Substitutions in a minibinder against Piscirickettsia SlyX

The binder covers a long helical surface of SlyX from Piscirickettsia, where a stripe of leucines, isoleucines and a phenylalanine runs among glutamines and charged side chains. The target sequence may be just one domain of the protein.

Target: MSLDERLIELETKFVFQEDMINQLNQVIIQQQAQLEQLTQALIQLKTKLAAQDVDQPASMIDPAYERPPHY

The minibinder has 79 residues and lays two helices along this surface.

Starting design: MSDEERVERLEEILAARDGIEAFLQRNNREIDELALEFVRKAEESGSPPAIADLIDEAIERITIHREEQQQALEELAAL

Computed backbone of the complex, before any changes:
Amino acid sequence: MSLDERLIELETKFVFQEDMINQLNQVIIQQQAQLEQLTQALIQLKTKLAAQDVDQPASMIDPAYERPPHY
Amino acid sequence: MSDEERVERLEEILAARDGIEAFLQRNNREIDELALEFVRKAEESGSPPAIADLIDEAIERITIHREEQQQALEELAAL
């Protein structure tokens, strides 16, 4: 392949690369938000577990306050 | 810039983009596997102190993944 033909091929791929870079940015931003939400849900669950160990009587746990994590 | 220098630069940029994409796909799969492993281990353990330890481990591993994602975002911005 000549240098000119290779350059044309690469410049064509480069146009597609810019669109893919934009798509990858959006994917990363979405995944960062999801990981932050998961982290917050885990922190809240840990806090709830600690409160149950210290503050609740051993004979009763109120089921109305048990909810699954947000995921 | 010479054509030869332009070819080298374009090859480097395309390779870096491909590497970032592959990294993000692996990182995403690892996060999914972490979530499934957390649920499985929490069901097997059942005790509040053991589940709290699993939460600490999960948060630490998620933090590492978030740092790697931020690094990938910065590398994309440089392309």

All structures and binding effects here are computed predictions, and none has been measured. Each candidate is made from, and compared with, the reference: the best design so far, beginning with the starting design.

1. Binder Leu10, in the first helix, rests against target Leu10, Glu11 and Phe14. Is L10I expected to increase affinity? Result: No; little change is expected, and the reference stays. Ile10 keeps target Leu10 and Phe14 but loses Glu11, while binder Arg66 gains a salt bridge to target Glu36. A hydrophobic side chain of equal size apparently serves about as well.

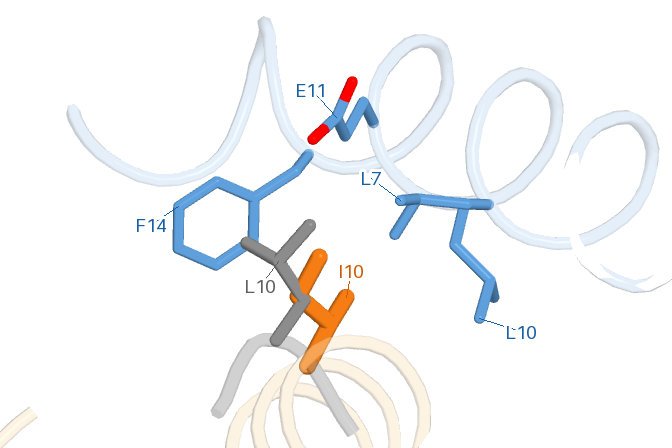
L10I beside target Leu10, Glu11 and Phe14, with the old side chain gray, the new one orange and target residues blue. The close-ups each come from a single predicted structure, whose polar contacts are dashed; the discussion ignores those that don't recur across predictions.

2. Binder Asp56, in the second helix, forms a salt bridge with target Lys46. Would D56N hurt the binder's grip? Result: No, predicted binding holds steady, and the reference stays. Asn56 hydrogen-bonds to the same lysine, and binder Arg66 again pairs with target Glu36. The charge at binder position 56 seems dispensable.

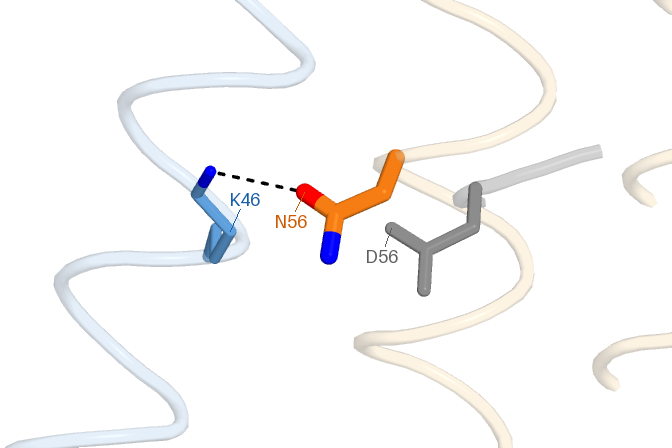
D56N beside target Lys46.

3. Binder Val7 nestles among target Leu3, Arg6, Leu7 and Leu10, while binder Ile62 meets target Leu35 and Leu38. How do V7A and I62K change binding? Result: They sharply erode predicted binding and are dropped. The candidate cannot be placed reliably on the target. Alanine fills less space and lysine brings charge to a leucine patch, so either could be responsible.

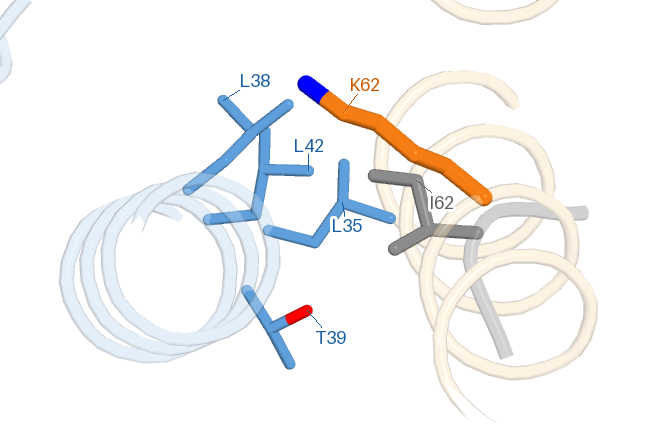
I62K laid onto the earlier design's pose, with target Leu35, Leu38, Thr39 and Leu42.

4. Binder Leu10 touches target Leu10, Glu11 and Phe14, and binder Ile55 touches target Leu42, Leu45 and Lys46. How would you describe the impact of L10H with I55S? Result: Strongly negative in the prediction, so neither is kept. No dependable pose emerges. Both substitutions make hydrophobic contact sites more polar, a plausible cause, though their effects cannot be separated.

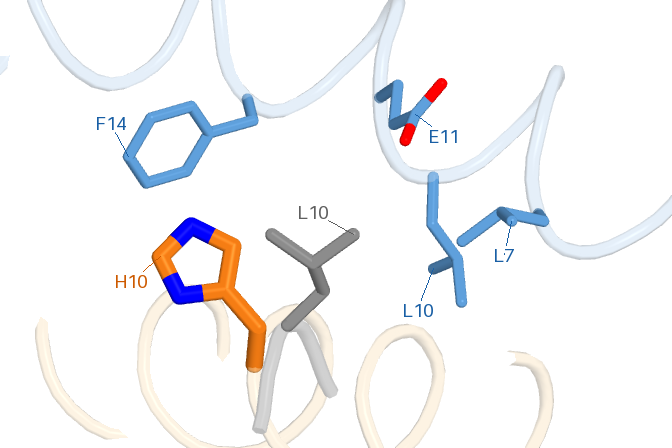
L10H laid onto the earlier design's pose, with target Leu10, Glu11 and Phe14.

5. Binder Phe38, in the first helix, lies against target Leu42. Is F38N expected to increase affinity? Result: No; a large decrease is expected, and the reference stays. The bound arrangement becomes uncertain. Asparagine is a poor partner for leucine, but that contact alone does not explain so large an effect.

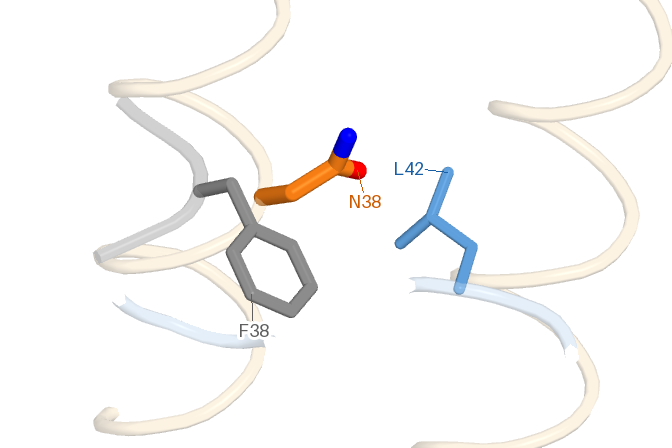
F38N beside target Leu42.

6. Binder Leu76, near the end of the second helix, covers target Ile21, Leu24 and Asn25. Would L76D hurt the binder's grip? Result: Yes, it is predicted to weaken binding greatly and is dropped. Asp76 only grazes target Ile21, probably because a short, charged side chain suits this hydrophobic patch poorly. New contacts from binder Arg66 to target Gln32 and Glu36, and from binder Gln69 to target Ile28, do not compensate.

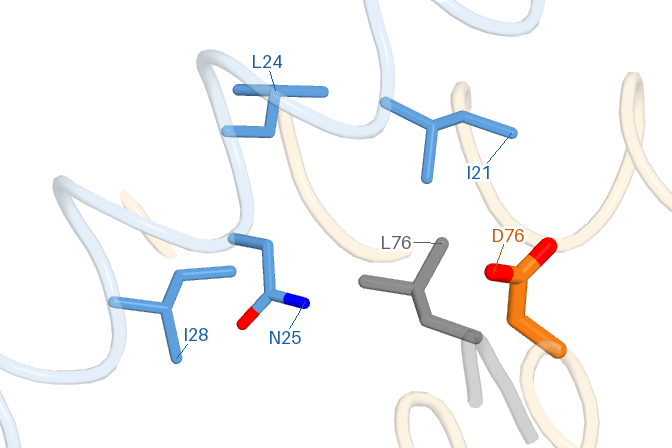
L76D beside target Ile21, Leu24 and Asn25.

7. Binder Gln69 hydrogen-bonds to target Gln31 and leans on Gln31 and Gln32, while binder Gln70 hydrogen-bonds to target Gln32. What do Q69W and Q70A do to binding? Result: They severely erode predicted binding, and the reference stays. There is no trustworthy pose to inspect. Lost hydrogen bonds or the bulk of tryptophan could account for the decline.

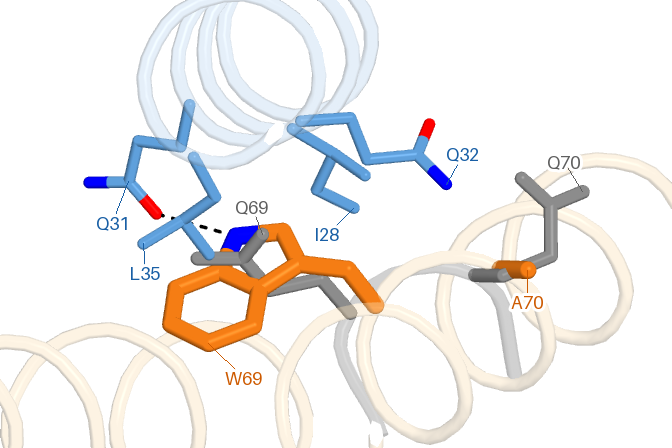
Q69W and Q70A beside target Ile28, Gln31, Gln32 and Leu35.

8. Binder Ile59 touches target Leu42, and binder Gln69 engages target Gln31 and Gln32. What is the impact of I59L with Q69R? Result: Positive in the prediction, and this candidate becomes the reference. Leu59 reaches target Thr39 as well as Leu42. Arg69 keeps the hydrogen bond to target Gln31 and stretches across Ile28, Gln31, Gln32 and Leu35. Binder Ile31, Ala35 and His65 gain contacts with target Gln31, Leu38 and Leu35, respectively. Arginine's long stem and polar tip may suit this mixed surface, but the credit belongs to the pair.

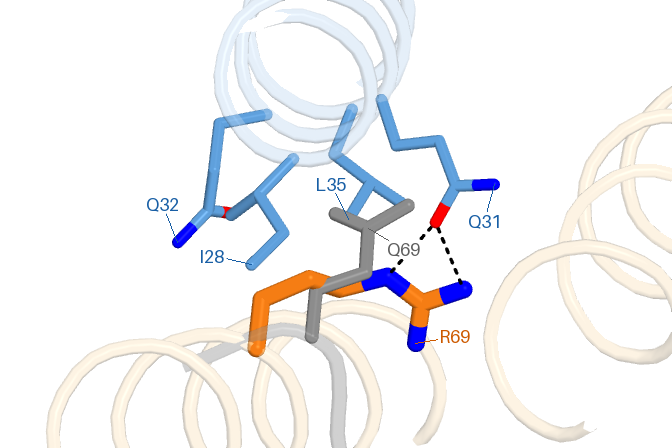
Q69R beside target Ile28, Gln31, Gln32 and Leu35.

9. Binder Val7 contacts target Leu3, Arg6, Leu7 and Leu10, and binder Ile51 contacts target Leu49. Are V7E and I51L expected to increase affinity? Result: No; a decrease is expected, and both are dropped. Leu51 retains its partner, but Glu7 keeps only target Leu10. Nearby contacts shift: binder Asp3 leaves target Leu3, and binder Leu10 trades target Leu10 for Lys13. Charge amid the leucines is the likelier cause, though it is not tested alone.

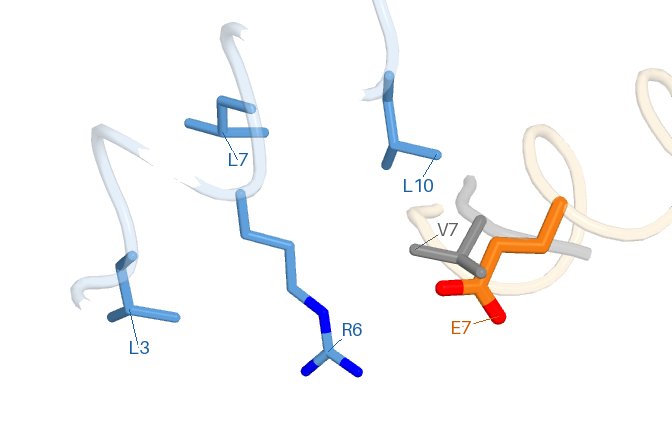
V7E beside target Leu3, Arg6, Leu7 and Leu10.

10. Binder Leu76 sits against target Ile21, Leu24 and Asn25. Would L76W hurt the binder's grip? Result: Yes, much weaker binding is predicted, and the reference stays. The binder's placement is unresolved. Tryptophan is hydrophobic too, which suggests that size and shape also matter here.

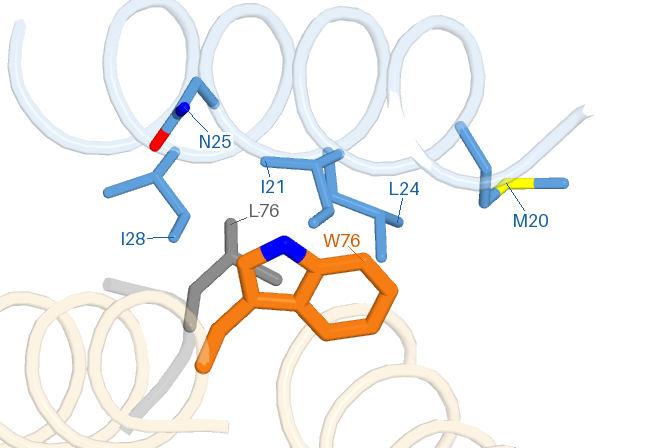
L76W laid onto the earlier design's pose, with target Ile21, Leu24 and Asn25.

11. With Leu59 and Arg69 now in the binder, how does L76D change binding at the patch formed by target Ile21, Leu24 and Asn25? Result: It again erodes predicted binding severely and is discarded. This time no reliable pose emerges. The preference for leucine over aspartate appears to hold in both backgrounds.

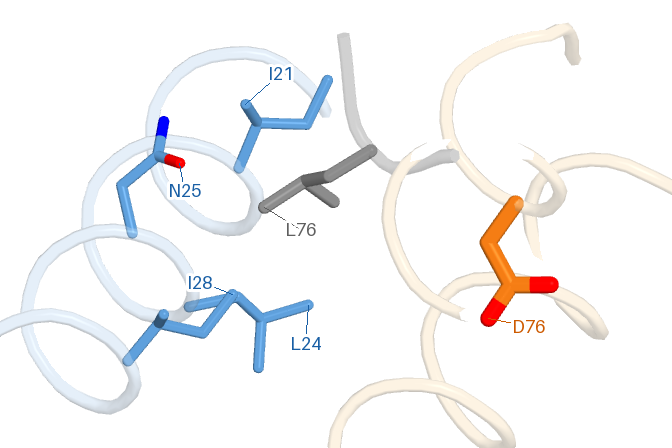
L76D laid onto the earlier design's pose, with target Ile21, Leu24, Asn25 and Ile28.

12. Binder Glu4 touches target Leu3, and binder Ile13 touches target Phe14. How would you describe the impact of E4T with I13M? Result: Negligible in the prediction, so the reference stays. Thr4 only brushes target Leu3, while Met13 maintains the contact with target Phe14. The first contact may matter little, and methionine plausibly supplies similar hydrophobic surface for the second.

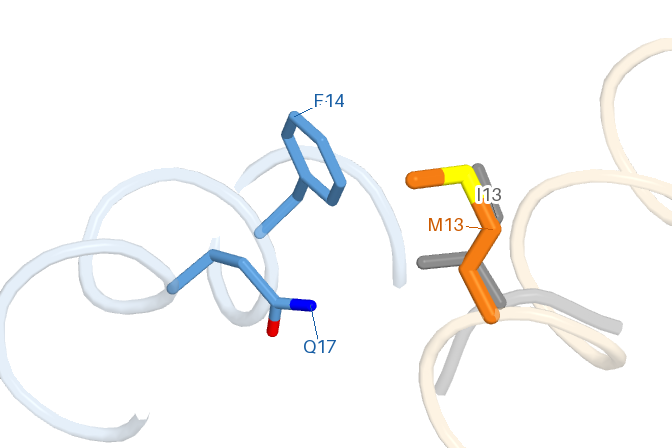
I13M beside target Phe14 and Gln17.

13. Binder Arg69 spans target Ile28, Gln31, Gln32 and Leu35, hydrogen-bonding to Gln31, while the binder's terminal Leu79 skims target Gln17 and Ile21. Are R69F and L79Y expected to increase affinity? Result: No; a large decrease is expected, and neither is kept. The pose is uncertain. Phenylalanine cannot make arginine's hydrogen bond, and both candidates with an aromatic residue at binder position 69 fare badly, although each carries another substitution.

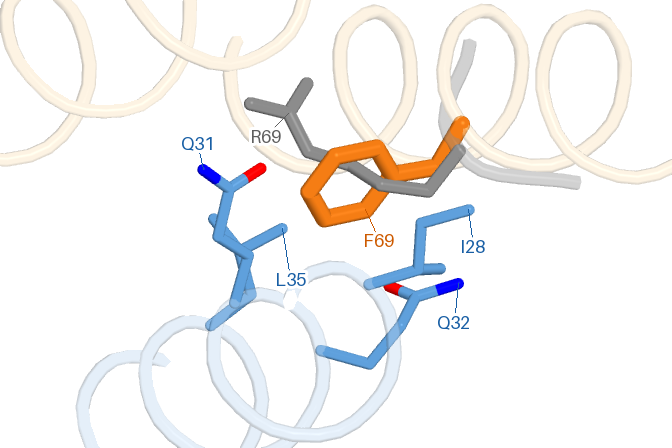
R69F laid onto the earlier design's pose, with target Ile28, Gln31, Gln32 and Leu35.

14. Binder Glu11 forms a salt bridge with target Arg6 and touches target Leu10, while binder Ala52 scarcely reaches target Leu49. Would E11D with A52S hurt the binder's grip? Result: No, binding is expected to hold steady, and the reference stays. Asp11 preserves both interactions, so the shorter acid seems sufficient. Ser52 merely grazes target Lys46 and Leu49.

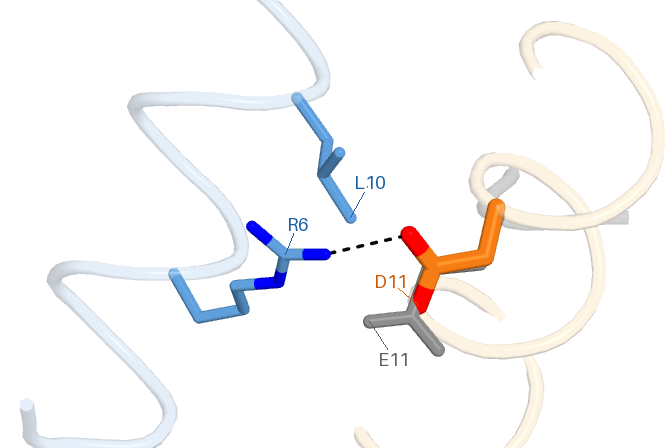
E11D beside target Arg6 and Leu10.

15. Binder Asp56 pairs with target Lys46. How does D56P change binding? Result: It leaves predicted binding about as is and is not adopted. Pro56 makes no consistent target contact, further suggesting that the salt bridge contributes little. Proline often disrupts helices, yet appears tolerated here.

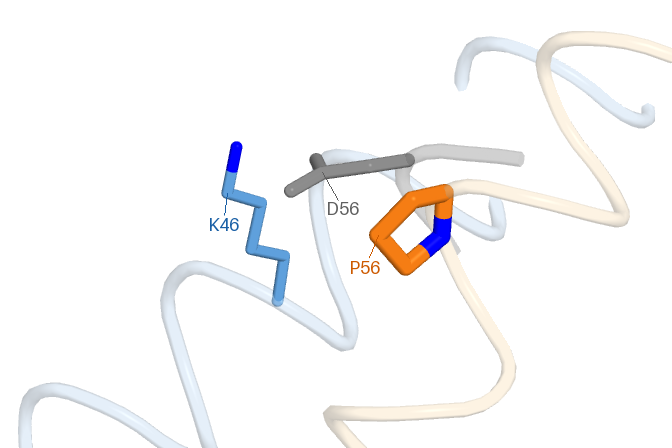
D56P beside target Lys46.

16. In the reference, binder Phe38 meets target Leu42 and Leu45, while binder Arg66 lies on target Leu35 and pairs with Glu36. What is the impact of F38P with R66K? Result: Negligible in the prediction, and the reference stays. Pro38 has no lasting target contact, while Lys66 keeps arginine's interactions and adds a hydrogen bond to target Thr39. Binder Ile31 gains target Gln34, and binder Ala35 loses target Leu38. Lysine or the changed reference might compensate for the missing ring, but the contacts leave the contrast with F38N unexplained.

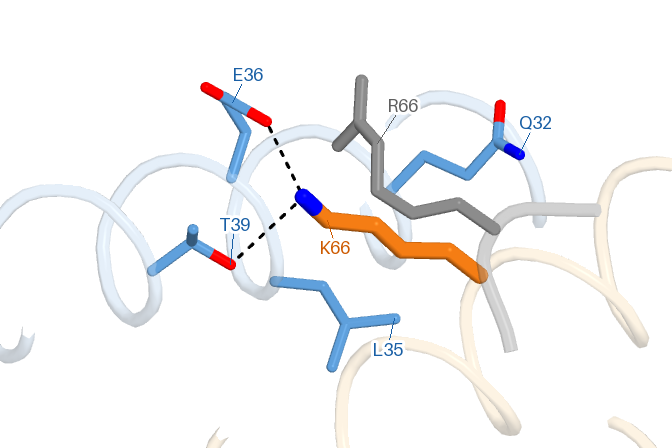
R66K beside target Leu35, Glu36 and Thr39.

17. Binder Leu14, in the first helix, touches target Lys13. Is L14Y expected to increase affinity? Result: Yes, an increase is expected, and this candidate becomes the reference. Tyr14 lies against target Leu10, Lys13 and Phe14 and hydrogen-bonds to the target backbone at Leu10 and Phe14. Binder Leu79 gains target Ile21, while binder Ile13 loses target Phe14. A broad ring tipped with a hydroxyl probably helps by combining packing with polar anchoring.

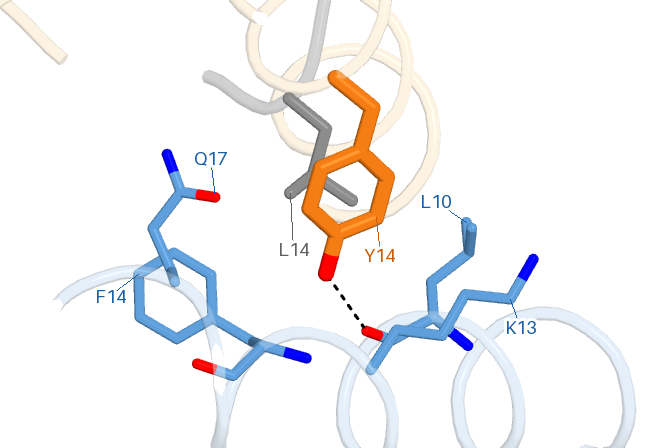
L14Y beside target Leu10, Lys13 and Phe14.

18. Binder Tyr14 engages target Leu10, Lys13 and Phe14, and binder Ala52 just reaches target Leu49. Would Y14S with A52I hurt the binder's grip? Result: Yes, weaker binding is predicted, and both are dropped. Ser14 only hydrogen-bonds to target Lys13, and binder Arg17 loses its hydrogen bond to target Gln17. Ile52 settles against target Lys46 and Leu49, and binder Ile13 regains target Phe14, but losing the tyrosine probably outweighs these gains.

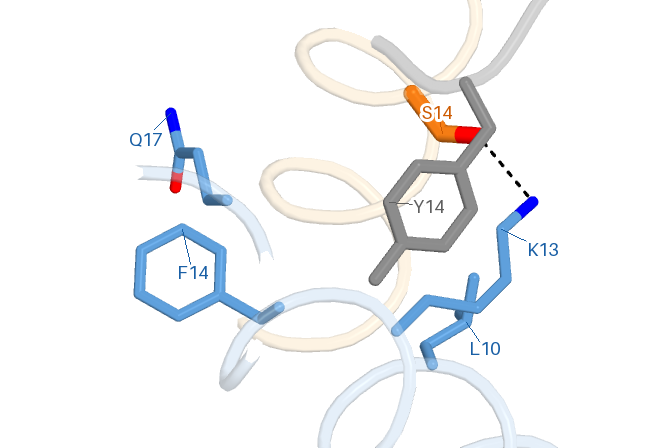
Y14S beside target Leu10, Lys13, Phe14 and Gln17.

19. Binder Leu24 contacts target Val27 and Ile28 and makes a backbone hydrogen bond to target Gln31, while binder Asp32 brushes target Gln34. How do L24I and D32A change binding? Result: They sharply erode predicted binding, and the reference stays. Ile24 keeps leucine's interactions and adds target Leu24, and Ala32 has no stable target contact. Binder Asn28, Arg69 and Leu73 even gain contacts with target Gln31, Leu35 and Asn25, respectively. These contacts do not explain the decline.

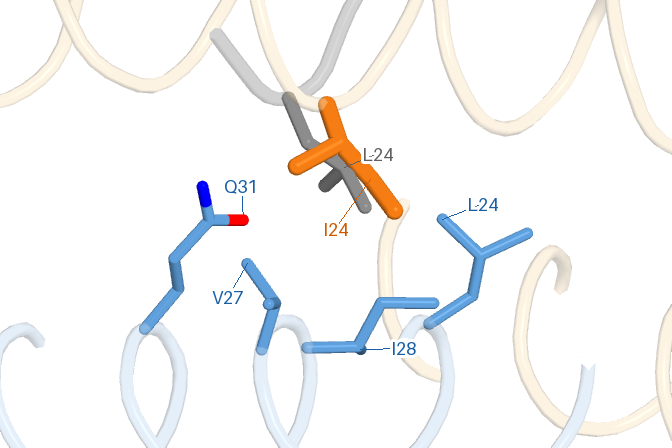
L24I beside target Leu24, Val27, Ile28 and Gln31.

The best design is candidate 17, which carries L14Y, I59L and Q69R and is predicted to bind far better than the starting design.

Final design: MSDEERVERLEEIYAARDGIEAFLQRNNREIDELALEFVRKAEESGSPPAIADLIDEALERITIHREERQQALEELAAL

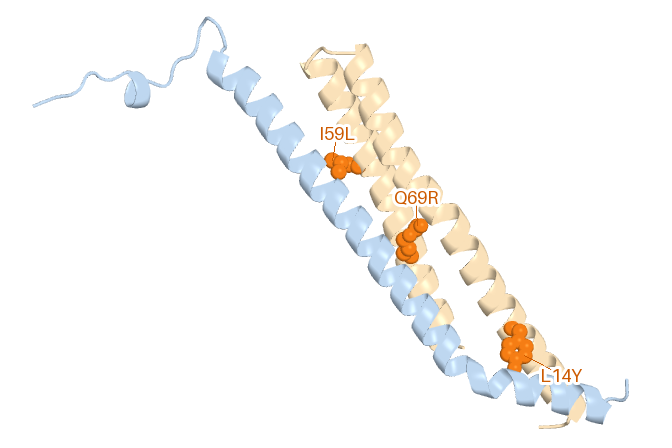
The whole final complex, with the target pale blue, the binder pale orange and side chains that differ from the start as orange spheres.

Against this target, the predictions favor medium-sized hydrophobic side chains along the leucine-rich stripe, as at binder Val7, Leu10, Ile55, Leu59, Ile62 and Leu76. The evidence is clearest for Leu76, where both aspartate and tryptophan are costly; for the others it comes mostly from paired substitutions. Where the surface mixes polar and hydrophobic groups, the predictions favor side chains that both pack and hydrogen-bond: binder Tyr14 near target Lys13 and Phe14, and binder Arg69, introduced with Leu59, near target Gln31.

The binder has more latitude at position 56, and appears to accept isoleucine at 10, either acid at 11 and either arginine or lysine at 66. The predictions argue against shrinking or charging the hydrophobic anchors, against asparagine at binder position 38, against combining L24I with D32A and, more tentatively, against an aromatic ring at binder position 69.